# Designing a minibinder for a HicB-like antitoxin protein

The target, a HicB-like antitoxin domain-containing protein from Endozoicomonas: MLFKIGIEPPEDRETAYGLIIPALCNGKYTTVSAADTFEDIVPMARDAALTIMEEMALDGELDLFTIAEKNRQDYRDDPEYDDFPEWAYVDIDLDSVKGRQKRINISLSDFLIARIDEKVRTDGHYRDRSDFLAKSAFQQLMETGQQSGL

The starting binder, a helical design of 63 residues: SDFAEGARQQIKLLIKSEEAQRRALEFLADVFAAAEEVRTEEEVEEWAANFRKALAKFMKTLR

Modelled complex:
């Protein structure tokens, strides 16, 4: 998943890069980090993102759909993030927060399988049958209320 | 409050050094002492935004 990372450069050699991940900030979670060097920005951002998303998953509050929507927002004009003059895109592998993938055998009706495969073929949101099933199961298990983004 | 407990938990998750955690928790105690007057939902949201900014700046001071 592609994340937007807000970056505040060091003020002097005794301070680090400040990092923030707005998609992973809400009333319960705050996702900030720091990097001592330029080369540490991406590793530190990835570590912070995975650490917080793992906690969200353990708490039953990991909503990857909402996180993906927040990653599409523009934060450069947001007064909350005006201390972060630099923004970067970081691709983060979410396999660890989804758990280890296991091959399982399931039985579905031929009609349902055909409908899933057609949706995967025509809708760019799904990579394959397994991805459709995983996303659908997450949505059903999470309270996905479309009530306002307050 | 729920914000204070959430903030403490996030510090423990993001900061691995015990000394850095201790300094961060002392920082939070000072911030939350100043926030005792927060009463409304809007004040809570504004405080949370300011808290994120302050924590981000504090994190830059940790080696």
């Amino acid at each position: 998943m592609l994340f937007k990372i807000g970056i505040e450069p060091p003020e002097d050699r005794e301070t680090a890069y400040g990092l923030i991940i707005p998609a992973l900030c809400n009333g319960k979670y705050t996702t900030v980090s720091a990097a001592d060097t330029f080369e540490d920005i991406v590793p530190m951002a990835r570590d912070a993102a995975l650490t917080i998303m793992e906690e969200m998953a353990l708490d039953g509050e990991l909503d990857l759909f909402t996180i993906a929507e927040k990653n599409r927002q523009d934060y450069r004009d947001d007064p909350e993030y005006d201390d972060f003059p630099e923004w970067a895109y970081v691709d983060i592998d979410l396999d660890s927060v989804k758990g280890r993938q296991k091959r399982i055998n399931i039985s579905l009706s031929d009609f349902l399988i055909a409908r899933i495969d057609e949706k995967v073929r025509t809708d760019g949101h799904y990579r394959d049958r397994s991805d459709f099933l995983a996303k659908s199961a997450f949505q059903q298990l999470m309270e996905t209320g479309q009530q306002s983004g307050l | 409050s729920d914000f204070a407990e959430g903030a403490r938990q996030q510090i423990k998750l993001l900061i691995k050094s015990e000394e850095a955690q201790r300094r961060a928790l002392e920082f939070l105690a000072d911030v939350f002492a100043a926030a005792e007057e927060v009463r409304t939902e809007e004040e809570v949201e504004e405080w949370a935004a300011n808290f994120r900014k302050a924590l981000a700046k504090f994190m830059k001071t940790l080696r």

The site on the target spans strands (Glu8, Gly18, Val32), loops (Cys25 to Thr30, Glu80, Phe84) and a helical face (Ala48, Ile52, Glu55). All structures and binding effects here are computed, and would need experiments to confirm them.

Each mutant is made from the best binder so far, called the template, and compared with it. The template changes only where stated.

## The target's strands and loops

Problem: Lys60, in binder helix 3, has no assignable contacts because the starting design has no reliable pose. Is K60R positive, negative or null for predicted affinity?

Solution: Strongly positive, most likely, and this mutant becomes the template. Arg60 forms a salt bridge with target Glu8, hydrogen-bonds to the backbone of Pro9 and Ala16, and lies against Thr15 and Gly18. Since lysine is also positive, the advantage probably comes from arginine's broad array of hydrogen-bond donors.

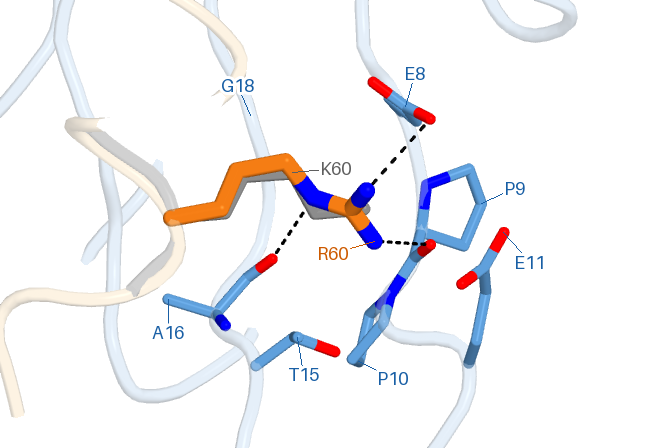
K60R, with the old side chain gray, the new one orange, and target residues including Glu8, Pro9 and Ala16 blue. The close-ups each come from a single predicted structure, whose polar contacts are dashed; the text follows the consensus of the predictions, so the two can differ.

Problem: Binder Lys53, in helix 3, rests against target Glu80. Does K53H make a better or a worse binder?

Solution: Neither; predicted binding stays comparable. His53 still touches Glu80 and hydrogen-bonds to its backbone, while binder Met59 meets target Val32. Added contacts need not bring a benefit.

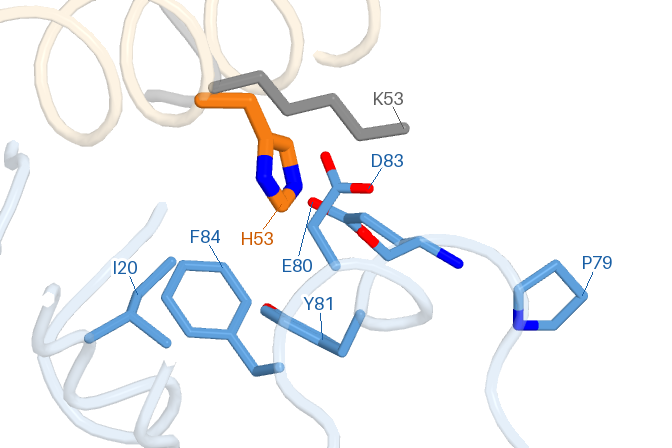
K53H near target Glu80, Asp83 and Phe84.

Problem: Binder Gln10, in helix 1, hydrogen-bonds to the backbone of target Lys28 and Thr30 and touches Tyr29. Would Q10E be a gain or a loss?

Solution: A large predicted loss, leaving no dependable pose. Glutamate keeps glutamine's shape but replaces its amide donor with a negative charge, which probably suits the loop's backbone poorly.

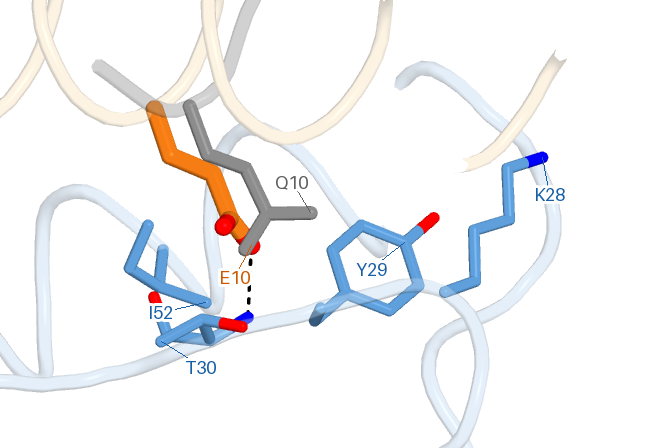
Q10E beside target Lys28, Tyr29 and Thr30.

Problem: Binder Leu25, in helix 2, makes no lasting target contact. Rank L25E against the template: which binds more strongly?

Solution: The template, by a wide predicted margin. The mutant cannot be placed with confidence. Contacts do not explain this, though a charge here might disturb the binder's fold.

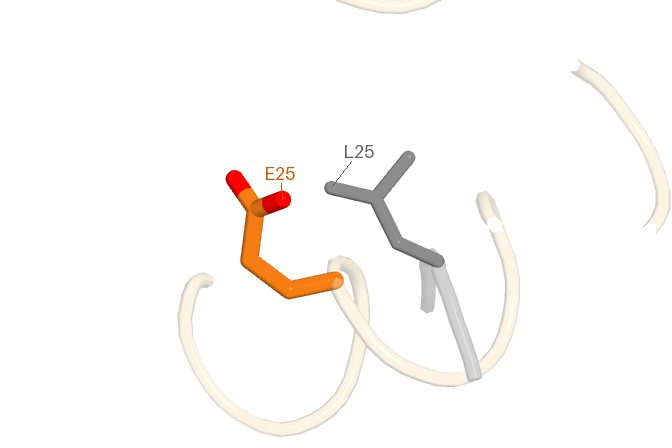
L25E, with no target residue close enough to draw.

Problem: Binder Arg60 pairs with target Glu8 and bonds to the backbone of Pro9 and Ala16. Up, down or flat: binding after R60Y?

Solution: Sharply down in the prediction, with no settled pose. Tyrosine lacks arginine's charge and probably cannot reproduce its hydrogen bonds.

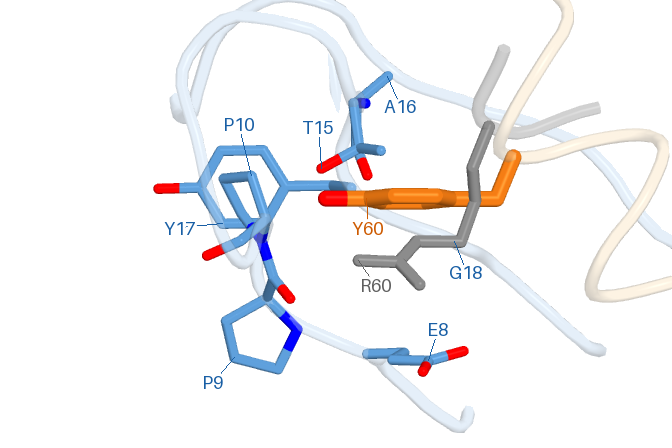
R60Y laid onto the template's pose, near target Glu8, Pro9 and Ala16.

## The target's helix and the loops along binder helix 3

Problem: Binder Gln10 bonds to target Lys28 and Thr30, binder Leu14 touches target Ile52, and binder Lys53 meets target Glu80. Is Q10F/L14R/K53V positive, negative or null for affinity?

Solution: Strongly negative, the prediction suggests, and the pose becomes uncertain. Losing the amide or putting a charge against hydrophobic Ile52 could each hurt, but this mutant cannot separate the causes.

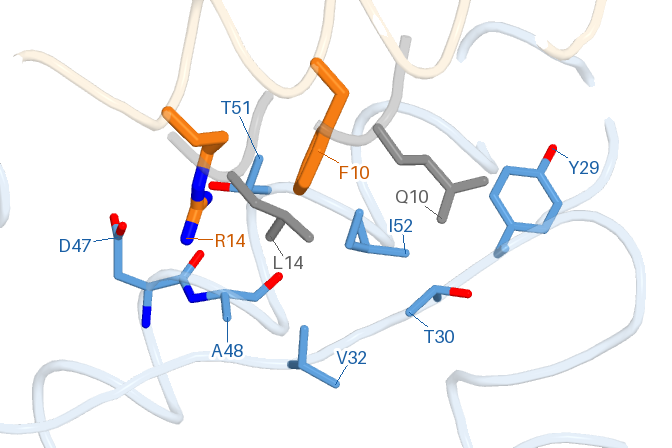
Q10F/L14R laid onto the template's pose, near target Tyr29, Ala48 and Ile52.

Problem: In binder helix 3, Phe51 touches target Thr30, while Arg52 and Arg60 form salt bridges with target Glu80 and Glu8. Does F51H/R52M/R60D make a better or a worse binder?

Solution: A far worse binder is predicted, with no trustworthy placement. Removing the arginines and bringing aspartate near Glu8 plausibly spoils the charge match, although His51 may also contribute.

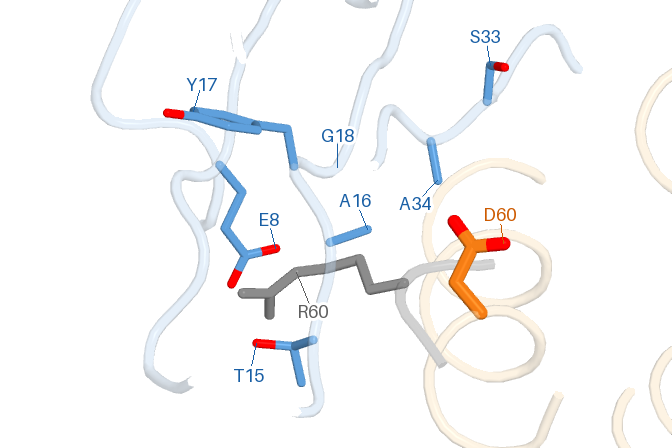
R60D laid onto the template's pose, near target Glu8 and Ala16.

Problem: Binder Lys16, in a loop, grazes target Asp47; binder Ala49 and Phe51 touch target Glu80 and Thr30, respectively. Would K16H/A49Y/F51L be a gain or a loss?

Solution: A large computed loss, without a clear binding pose. Tyrosine may crowd Glu80, or leucine may underfill the space phenylalanine occupies; no single mutation can be blamed.

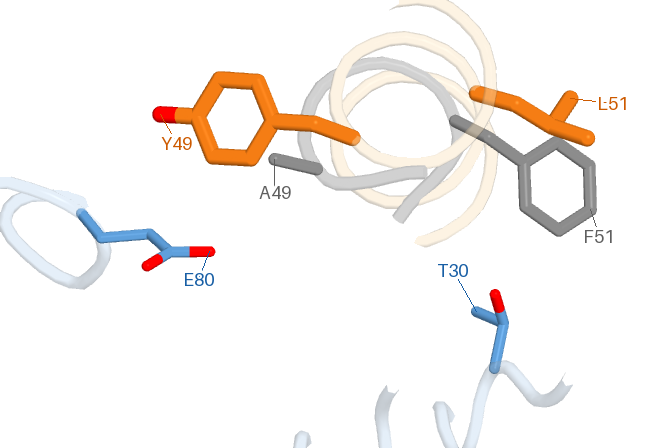
A49Y/F51L beside target Glu80 and Thr30.

## The patch around target Val32 and the Gly27 loop

Problem: Binder Ala56, in helix 3, touches target Val32. Which binds more strongly, A56V or the template?

Solution: The mutant is predicted to be stronger and becomes the template. Val56 keeps Val32 and also reaches target Gly18 and Phe84. Its branched, nonpolar side chain probably fills space that alanine leaves empty.

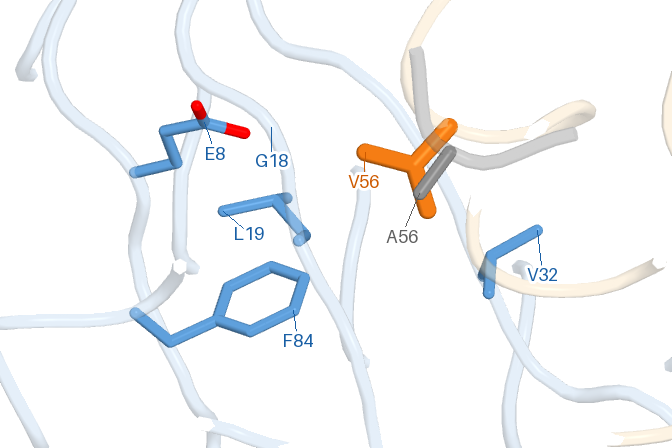
A56V among target Gly18, Val32 and Phe84.

Problem: Binder Gln10 lies against target Tyr29 and Thr30 and bonds to that loop's backbone. Up, down or flat: binding after Q10Y?

Solution: Far down, as modelled, and no convincing pose emerges. Tyrosine can donate a hydrogen bond, but its bulky ring probably cannot put the donor where glutamine does.

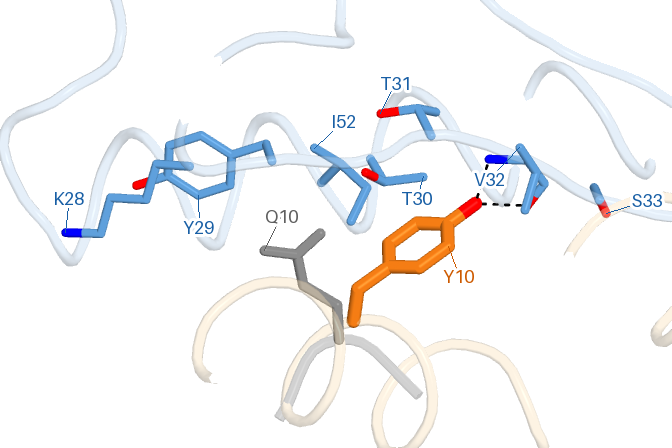
Q10Y near target Tyr29, Thr30 and Ile52.

Problem: Binder Val44, in helix 3, rests on target Gly27. Is V44P positive, negative or null for predicted affinity?

Solution: Strongly negative, most likely. Pro44 has no stable target contact. Binder Gln10 loses its bond to target Lys28 and binder Leu14 leaves target Ala48, although other contacts form. Proline lacks a backbone NH and may distort the helix.

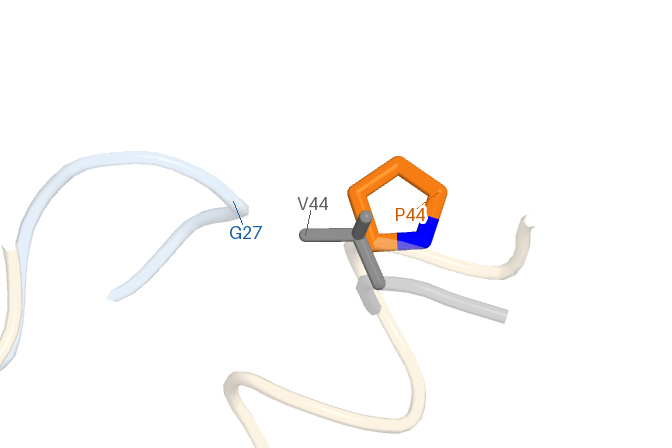
V44P beside target Gly27.

Problem: Ser1, at the binder's N terminus, has no regular partner on the target. Does S1N make a better or a worse binder?

Solution: Neither; computed binding is about the same. Asn1 also makes no lasting contact, which probably explains the tolerance.

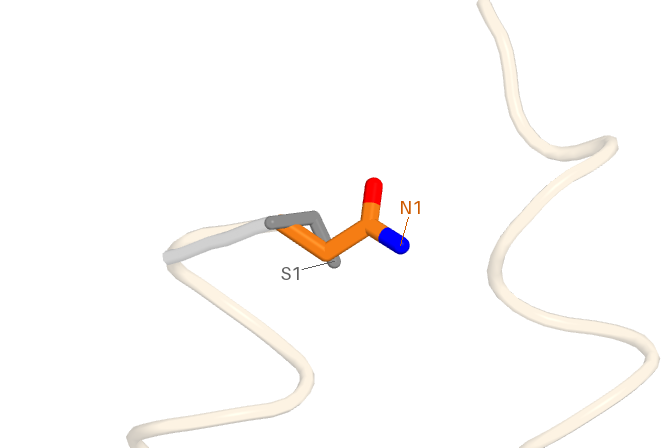
S1N, with no target residue near enough to show.

Problem: Binder Leu13 touches target Glu55, binder Arg22 has no consistent contact, and binder Val56 sits among target Gly18, Val32 and Phe84. Would L13K/R22K/V56F be a gain or a loss?

Solution: A large predicted loss. Lys13 still touches Glu55, Lys22 stays unengaged, and Phe56 adds target Glu8 and Leu19. However, binder Val44 and Ala49 part from target Gly27 and Glu80. The larger ring may lever helix 3 away, though its effect is not isolated.

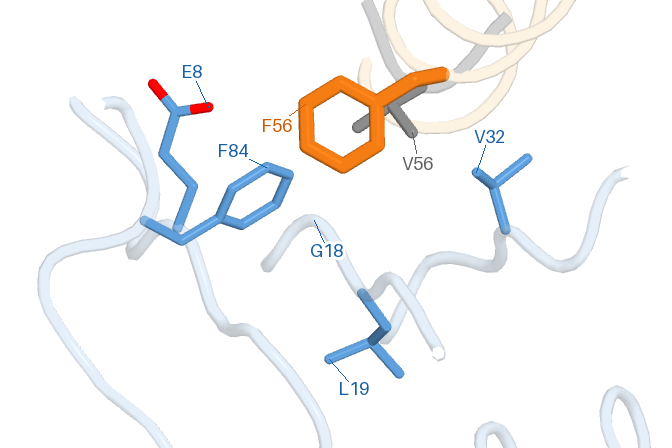
V56F among target Glu8, Leu19, Val32 and Phe84.

Problem: Binder Phe27, in helix 2, holds no target contact; binder Val44 meets target Gly27, and binder Met59 covers target Val32 and Ser33. How does F27E/V44Y/M59L rank against the template?

Solution: The template is expected to bind far more strongly, and the mutant's placement is unresolved. Glu27 might destabilize the binder, or the other new side chains might fit poorly; the cause remains open.

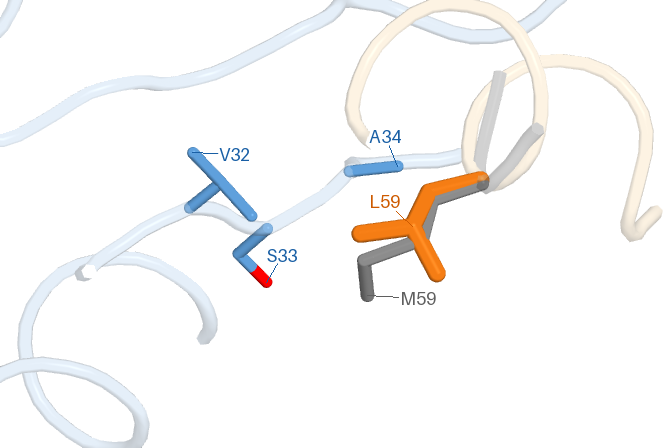
M59L beside target Val32, Ser33 and Ala34.

Problem: In binder helix 3, Val44 and Ala48 touch target Gly27, while Glu46 has no steady partner. Up, down or flat: binding after V44Q/E46R/A48F?

Solution: Up, by prediction, and all three mutations enter the template. Gln44 hydrogen-bonds to the Gly27 backbone as binder Glu45 loses its own bond there. Phe48 spreads over target Gly27, Lys28 and Tyr29, and binder Gln10 reaches target Ile52; Arg46 makes no lasting contact. Fuller coverage of the loop may explain the gain, but credit belongs to the set.

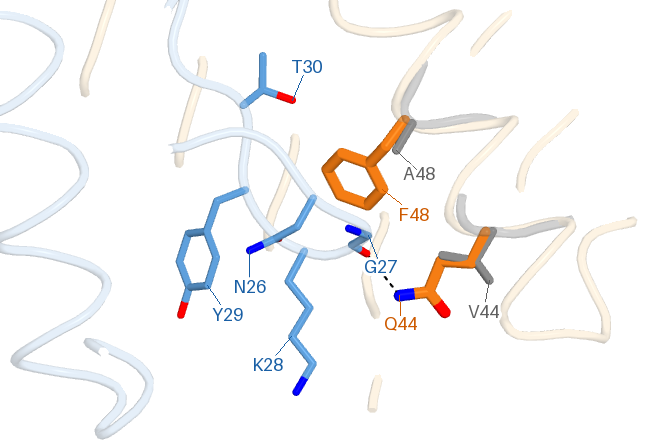
V44Q/A48F against target Gly27, Lys28 and Tyr29.

Problem: Binder Leu55, in helix 3, leans on target Val32. Is L55M positive, negative or null for predicted affinity?

Solution: Strongly negative, most likely. Met55 keeps Val32, and new contacts include a salt bridge from binder Lys53 to target Asp82. Yet binder Gln44 loses its bond to target Gly27, and binder Phe48 leaves target Lys28 and Tyr29. Leucine's branched shape may help seat the helix against that loop.

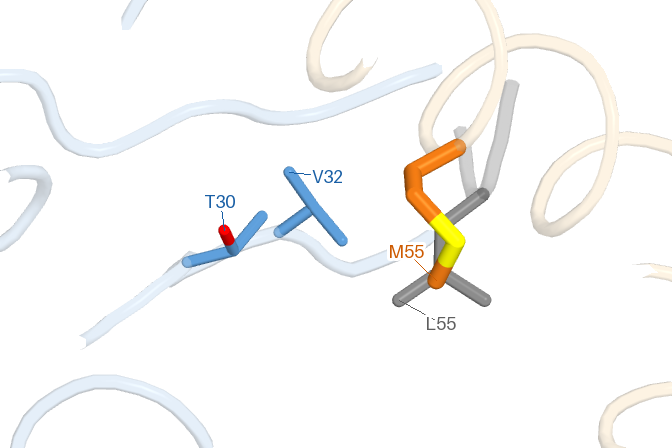
L55M near target Thr30 and Val32.

Problem: Binder Gln10 bonds to the backbone of target Lys28 and Thr30 and touches Tyr29 and Ile52. Does Q10F alone make a better or a worse binder?

Solution: A much worse one in the prediction, with no reliable pose. Phenylalanine's side chain cannot make those hydrogen bonds. Together with Q10E and Q10Y, this suggests a need for a slim, neutral donor.

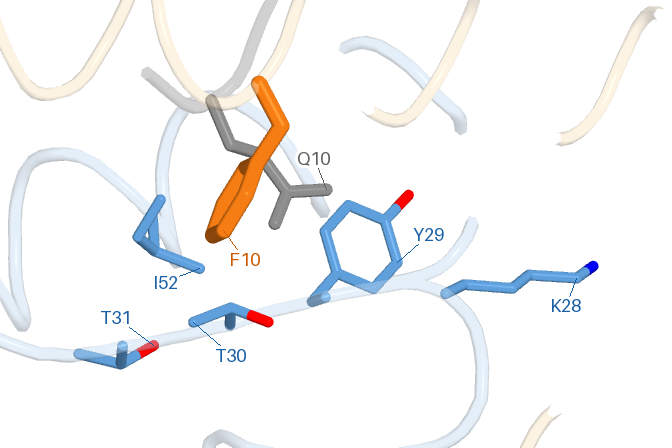
Q10F laid onto the template's pose, near target Lys28, Tyr29, Thr30 and Ile52.

## The whole interface

The best design carries V44Q/E46R/A48F/A56V/K60R and is predicted to bind far better than the start.

Its sequence: SDFAEGARQQIKLLIKSEEAQRRALEFLADVFAAAEEVRTEEEQERWFANFRKALVKFMRTLR

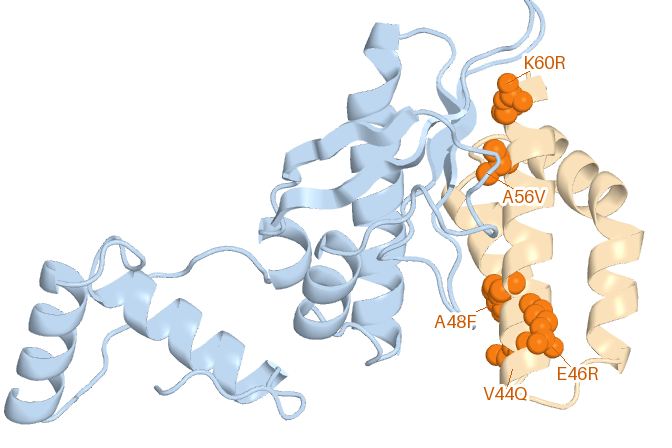
The final complex, with the target pale blue, the binder pale orange and side chains that differ from the start as orange spheres.

The predictions favor an interface carried mainly by binder helix 3. The clearest preference is arginine at 60, facing target Glu8 and nearby backbone. Against target Val32, they favor branched, nonpolar side chains: leucine at 55 and valine at 56. Binder Gln44 and Phe48, favored as a set with Arg46, cover the target's Gly27 loop. Binder Phe51, Arg52 and Met59 add packing and a salt bridge to target Glu80, though none is tested alone.

In binder helix 1, the predictions favor glutamine at 10 for bonding to the target's backbone, with Leu13 and Leu14 resting on the target's helix. They argue against acidic or aromatic residues at binder position 10, lysine or tyrosine at 60, proline at 44, methionine at 55, and glutamate at 25, even though that position lies outside the interface.